Engineer: A phenylalanine sits between an asparagine and an aspartate at our site on the target, a carbohydrate-binding protein from an unclassified Streptomyces.

The target sequence, possibly one domain of the protein, is: MTRAENFDDYGAISLVDESKASGTAVSATADGAWLKFTDARLITGASTVTARLAGAAGTLQVRPGSPTGRLLGTAHFDGTSSPYSYDTVTAPLTGAAKGVRNVCLVLSKGLRLSTFNLGPVSGG

The starting minibinder is: GNYPYKPIKPEITEDADGNPKISLKFKNDYGSKFLVIGRDPDATEKTLNEFGDFSKKFFSGVTSPDPEKIRSEILSLLKKKFPKFKVDVSILN

Analyst: That is the target's Phe7, and the site runs on through Tyr10, Ile13 and Leu15 to Asp17. No binder here has been made or tested; all structures and binding effects are computed.

Engineer: Take Ala16→Tyr with Leu92→Glu, both in binder loops. Ala16 rests against the target's Asp17, Lys20 and Tyr84, with a backbone hydrogen bond to Asp17. Leu92 lies on the target's Glu5 and Asn6. Would swapping in this design improve our hit?

Analyst: No, it is a large predicted setback, and no reliable pose emerges. Glu92 might repel the target's Glu5, or the rigid tyrosine might fit poorly, but the effects can't be separated.

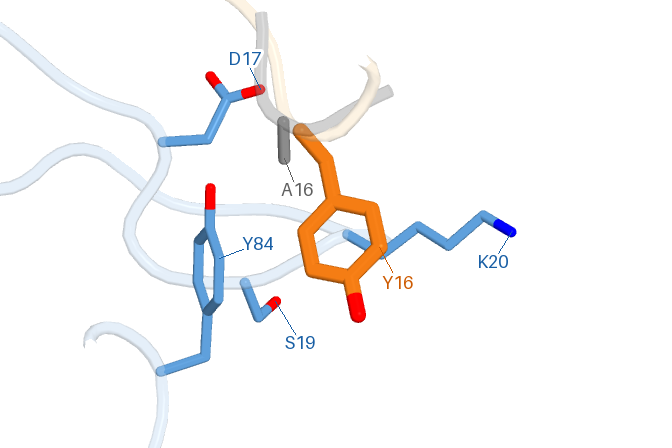
Ala16→Tyr near the target's Asp17, Lys20 and Tyr84, with the old side chain gray, the new one orange and target residues blue. In every panel, a dashed line is a polar contact in that particular model; the discussion ignores those that don't recur across predictions.

Engineer: Do Lys33→Val and Ile37→Leu, in the binder's third strand, make it stickier? Lys33 packs against and hydrogen-bonds to the target's Asn6 and forms a salt bridge with Asp8. Ile37 grazes the target's Thr24.

Analyst: No, far less sticky in the prediction, with no dependable pose. Valine can supply neither of lysine's polar interactions, a plausible cause, though Leu37 may contribute.

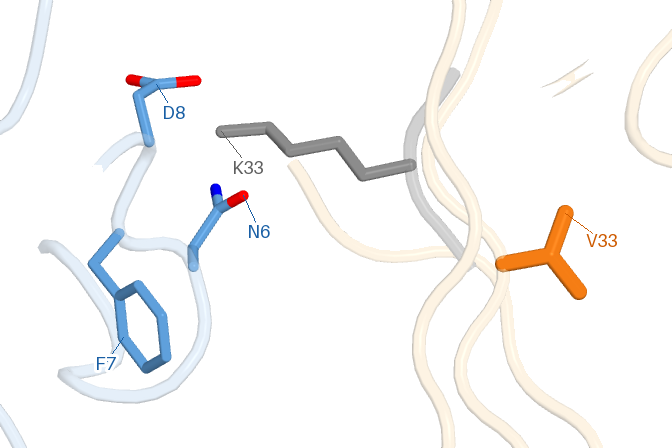
Lys33→Val, laid onto the earlier design's pose, beside the target's Asn6, Phe7 and Asp8.

Engineer: Hypothetically, would Ile8→Lys and Glu11→Ile in our first strand make binding worse or better? Ile8 brushes the target's Asp8 and Tyr10. Glu11 hydrogen-bonds to the target's Ser14, which it also lies against, and to the Leu15 backbone.

Analyst: Much worse, by prediction, and again the binder can't be placed with confidence. Isoleucine's side chain cannot make those hydrogen bonds, which may explain it, but neither substitution is isolated.

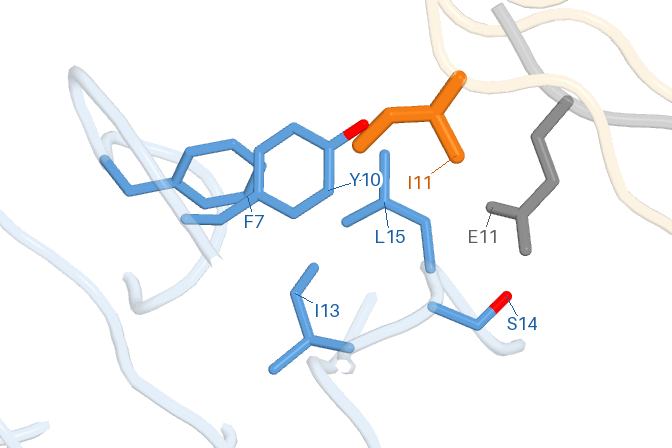
Glu11→Ile near the target's Ile13, Ser14 and Leu15.

Engineer: Arg39, in our third strand, forms a salt bridge with the target's Asp17. Would Arg39→Lys be an improvement?

Analyst: No, it is predicted to be a lateral change. Lysine keeps the bridge, so either positive side chain seems to serve.

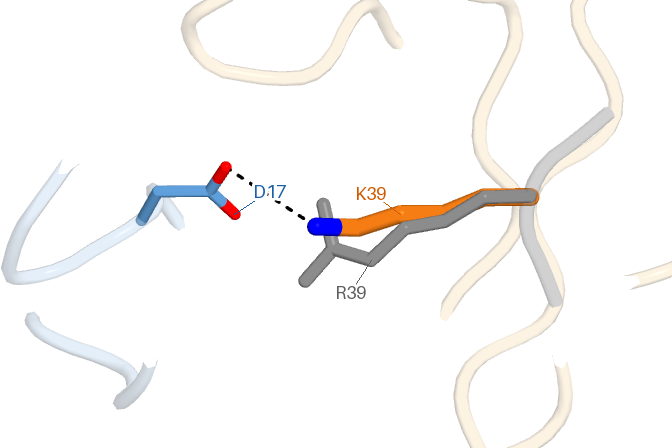
Arg39→Lys beside the target's Asp17.

Engineer: Our second-strand Lys27 shares the target's Asp8 with Lys33, which also holds Asn6. Do Lys27→Arg and Lys33→Leu make the binder stickier?

Analyst: No, it is expected to be much less sticky. Arg27 keeps its salt bridge, but Leu33 only skims the target's Asn6, Phe7 and Asp8. That points toward the lost polar contacts at position 33, without proving it.

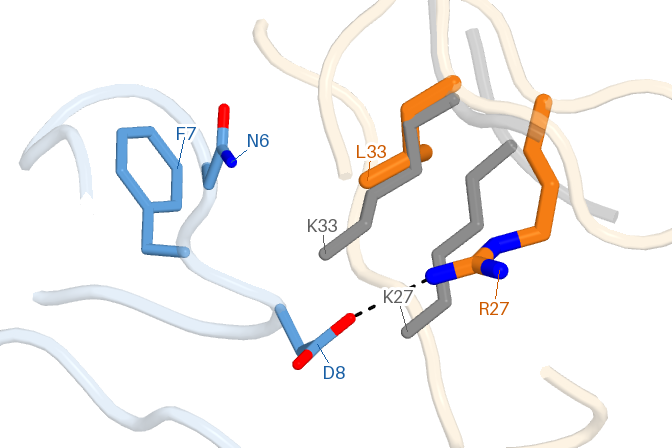
Lys33→Leu and Lys27→Arg near the target's Asn6, Phe7 and Asp8.

Engineer: Our first-strand Lys9 lies across the target's Tyr10 and Ile13 and hydrogen-bonds to the Ile13 backbone. Would Lys9→Phe bind worse or better?

Analyst: Better, the prediction says, making this the best design so far. Phe9 gives up the hydrogen bond but nestles against the target's Phe7, Tyr10, Ile13 and Leu15. A ring probably covers this hydrophobic patch better than a charged chain does. The gain comes even though our Lys25 stops packing against the target's Leu15, and our Leu35 against Thr24.

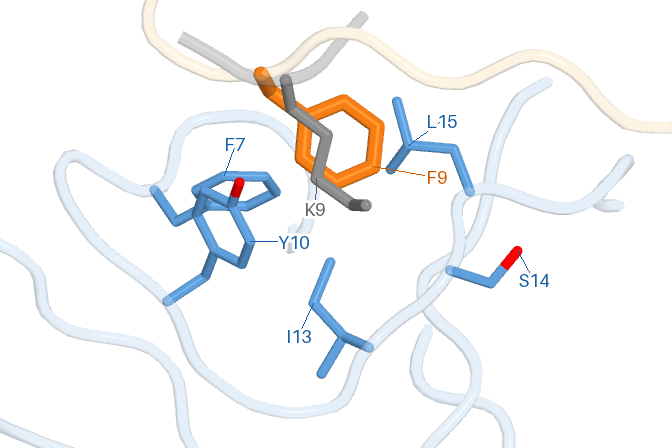
Lys9→Phe among the target's Phe7, Tyr10, Ile13 and Leu15.

Engineer: Keeping Phe9, would adding Lys21→Met and Lys80→Glu improve our hit? Lys21, in our second strand, pairs with the target's Asp17. Lys80, in our second helix, has no lasting target contact.

Analyst: No, the computed result is about level, so neither is kept. Met21 only brushes the target's Leu15 and Asp17, and Glu80 makes no steady contact. The lost salt bridge looks dispensable, perhaps because our Arg39 also serves Asp17.

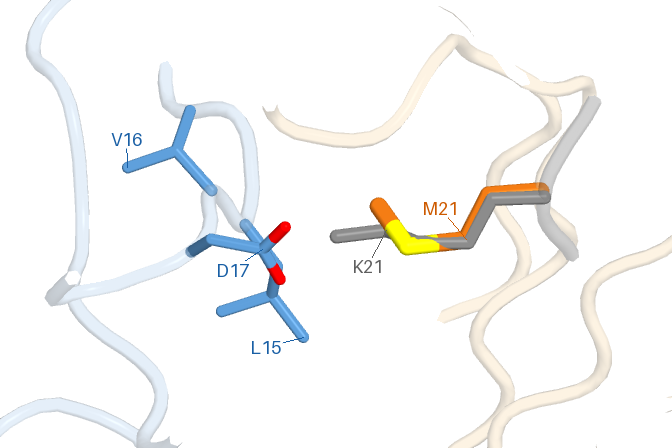
Lys21→Met near the target's Leu15, Val16 and Asp17.

Engineer: What about Glu11→Asp with Asp17→Leu, in one of the binder's loops? Glu11 holds the target's Ser14 and Leu15, while our own Asp17 grazes the target's Lys20. Stickier?

Analyst: No, predicted to be far less sticky. Asp11 keeps both hydrogen bonds but no longer packs against the target's Ser14, which our Phe9 now does. Leu17 has no steady contact. Glutamate's extra reach may matter, or the acid near the target's Lys20; this pair can't tell us which.

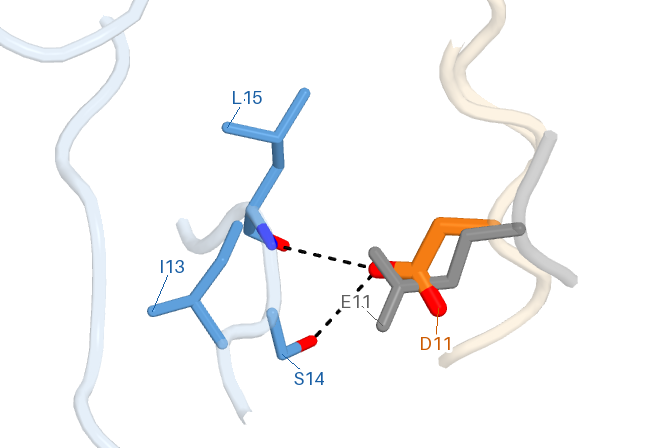
Glu11→Asp beside the target's Ile13, Ser14 and Leu15.

Engineer: Suppose we make Lys27→Ser and Lys33→His. Both lysines bridge to the target's Asp8, and Lys33 hydrogen-bonds to Asn6. Worse or better?

Analyst: Far worse in the model. Ser27 loses steady contact, and His33 sits only loosely by the target's Asn6, Phe7 and Asp8. Both are shorter than lysine and largely uncharged, so leaving Asp8 without either partner is a likely cause.

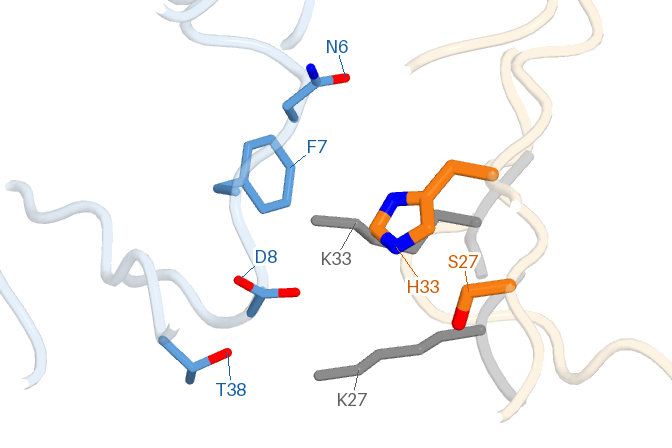
Lys33→His and Lys27→Ser near the target's Asn6, Phe7, Asp8 and Thr38.

Engineer: Then take Lys33→Arg alone. The lysine bonds to both the side chain and backbone of the target's Asn6, besides bridging to Asp8. Would that swap be an improvement?

Analyst: No, a large predicted setback. Arg33 keeps the salt bridge and the bond to the backbone, and our Leu35 regains the target's Thr24, but the bond to the Asn6 side chain goes. Charge alone seems insufficient: lysine's compact tip may fit in a way that arginine's broad, flat one cannot.

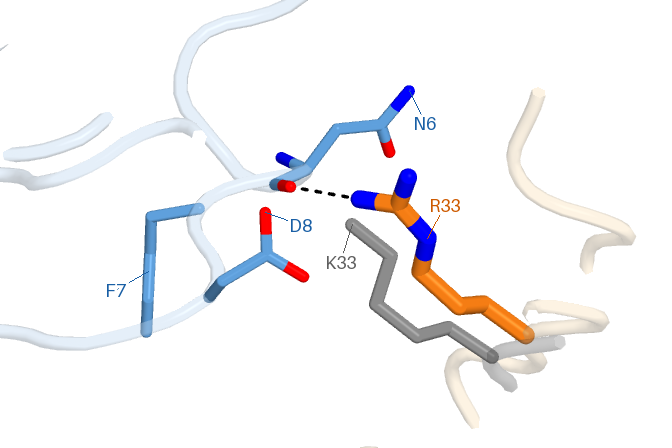
Lys33→Arg beside the target's Asn6, Phe7 and Asp8.

Engineer: Does Lys33→Phe, replacing that same partner of the target's Asn6 and Asp8, make the binder stickier?

Analyst: No, it is computed to be much less sticky. The ring leans on the target's Asp8 and our Leu35 again meets Thr24, but the hydrogen bonds and salt bridge vanish. Packing apparently cannot replace them at this polar spot.

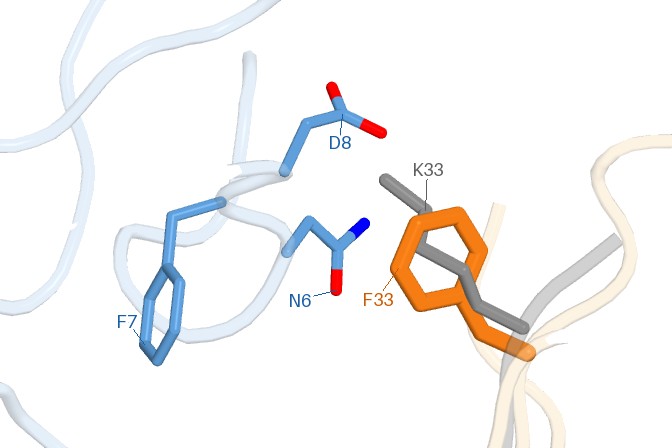
Lys33→Phe beside the target's Asn6, Phe7 and Asp8.

Engineer: In the best design so far, our third-strand Leu35 only lightly touches the target's Glu5, Leu15 and Thr24. Would Leu35→Ala bind worse or better?

Analyst: Much worse, by prediction. Ala35 has no steady contact, and our Lys25 loses its hydrogen bond to the target's Phe7 backbone, while our Phe9 picks up Ser14. Leucine's light contacts hardly explain so large a drop; its bulk may support neighboring side chains.

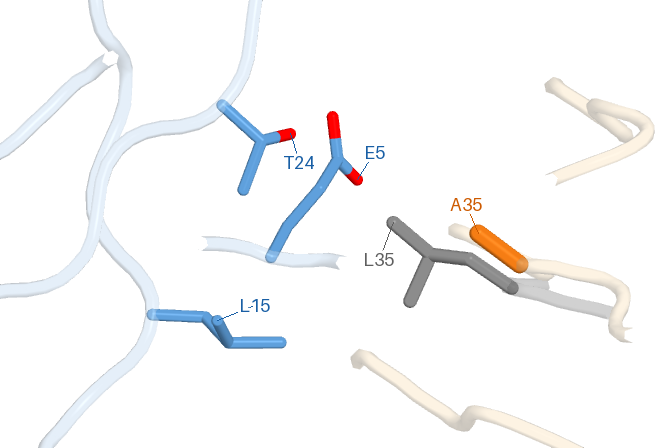
Leu35→Ala near the target's Glu5, Leu15 and Thr24.

Engineer: Would Pro10→Lys with Lys25→Ile improve our hit? Pro10, in our first strand, grazes the target's Tyr10. Lys25, in our second, lies against the target's Phe7 and hydrogen-bonds to the backbone of Glu5 and Phe7.

Analyst: Yes, a predicted improvement, and it becomes the best design so far. Lys10 has no steady contact, and Ile25 stays against the target's Phe7 without the hydrogen bonds. Our Lys33 and Leu35 now pack against the target's Asn6 and Thr24, respectively. Isoleucine suits both a strand and an aromatic neighbor, but removing proline could also help its strand, so the credit stays with the pair.

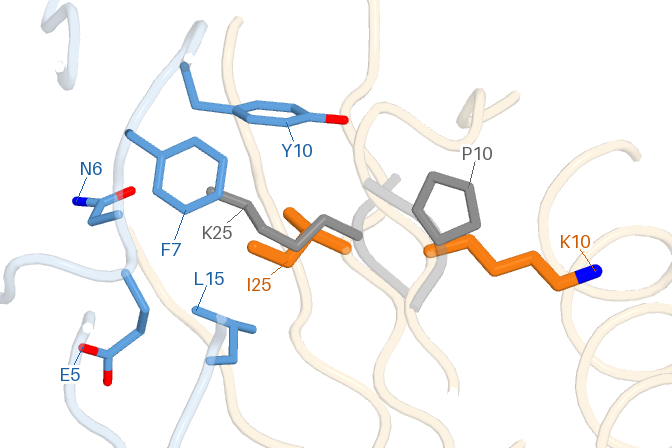
Lys25→Ile and Pro10→Lys near the target's Glu5, Phe7, Tyr10 and Leu15.

Engineer: With those carried forward, does Ser55→Val make it stickier? Ser55 sits in our first helix, without steady target contact.

Analyst: No, about equally sticky in the prediction. Valine doesn't engage the target either, which probably explains it, and Ser55 stays.

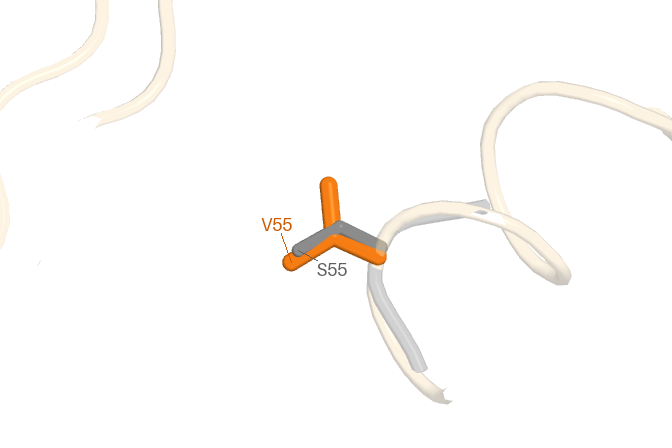
Ser55→Val, with no target residue close enough to be drawn.

Engineer: Would Ala16→Arg be worse or better? Our alanine still rests on the target's Asp17, Lys20 and Tyr84, its backbone bonded to Asp17.

Analyst: Neither, by prediction, so alanine stays. Arg16 keeps those contacts and adds a salt bridge to the target's Asp17 and a hydrogen bond to the Lys20 backbone. The extra bonds may only repay the cost of shedding water and immobilizing a flexible chain. The room for arginine also suggests that size alone doesn't explain the Tyr16 design's result.

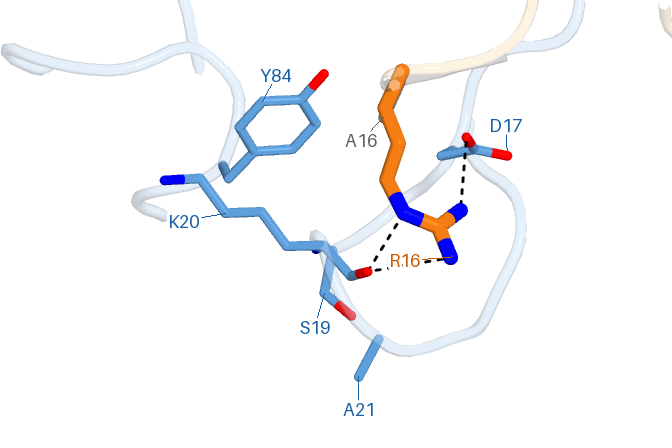
Ala16→Arg near the target's Asp17, Lys20 and Tyr84.

Engineer: Would Ser23→Lys with Leu92→Met improve our hit? Ser23, in our second strand, brushes the target's Leu15. Leu92 lies on the target's Glu5 and Asn6, with a backbone hydrogen bond to Asn6.

Analyst: No, a large predicted setback. Lys23 packs against the target's Leu15 and bonds to its backbone, while Met92 keeps its packing but loses the hydrogen bond. Our Ile8 gains the target's Asp8, and our Asp15 is no longer near the like-charged target Asp17, but our Ala16 stops packing against that Asp17 and Lys20. The binder may be sitting differently, and either substitution could be responsible.

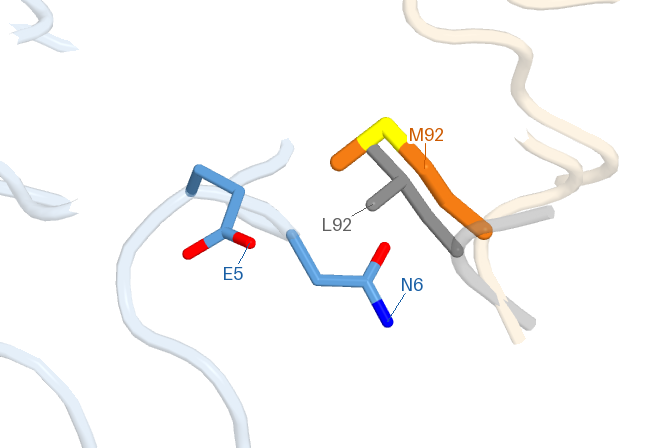
Leu92→Met beside the target's Glu5 and Asn6.

Engineer: Which design is best overall?

Analyst: The one carrying Lys9→Phe, Pro10→Lys and Lys25→Ile. It is predicted to bind far better than the start, with a confidently modelled interface.

Its sequence is: GNYPYKPIFKEITEDADGNPKISLIFKNDYGSKFLVIGRDPDATEKTLNEFGDFSKKFFSGVTSPDPEKIRSEILSLLKKKFPKFKVDVSILN

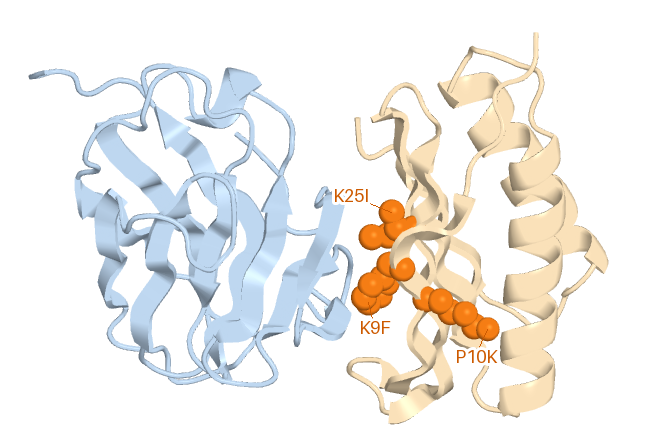
The final complex, with the target pale blue, the binder pale orange and the side chains that differ from the start as orange spheres.

Engineer: So what does this target want from a binder?

Analyst: The predictions favor hydrophobic cover for the target's Phe7, Tyr10, Ile13 and Leu15: an aromatic ring at binder position 9, and Ile25 beside Phe7, though that is supported only together with Lys10. They favor lysine specifically at 33, serving the target's Asn6 and Asp8, and leucine's bulk at 35, near Thr24.

Less certainly, since the evidence comes from paired substitutions, they favor keeping our Glu11 for the target's Ser14 and Leu15, a positive side chain at 27 for Asp8, and our Leu92 against Glu5 and Asn6. Around the target's Asp17 there is more freedom: lysine or arginine serves at 39, alanine or arginine at 16, and our Lys21 appears optional.

Above all, the predictions argue against replacing our Lys33, even with arginine, against trimming our Leu35 to alanine, and against assuming that extra polar contacts mean tighter binding.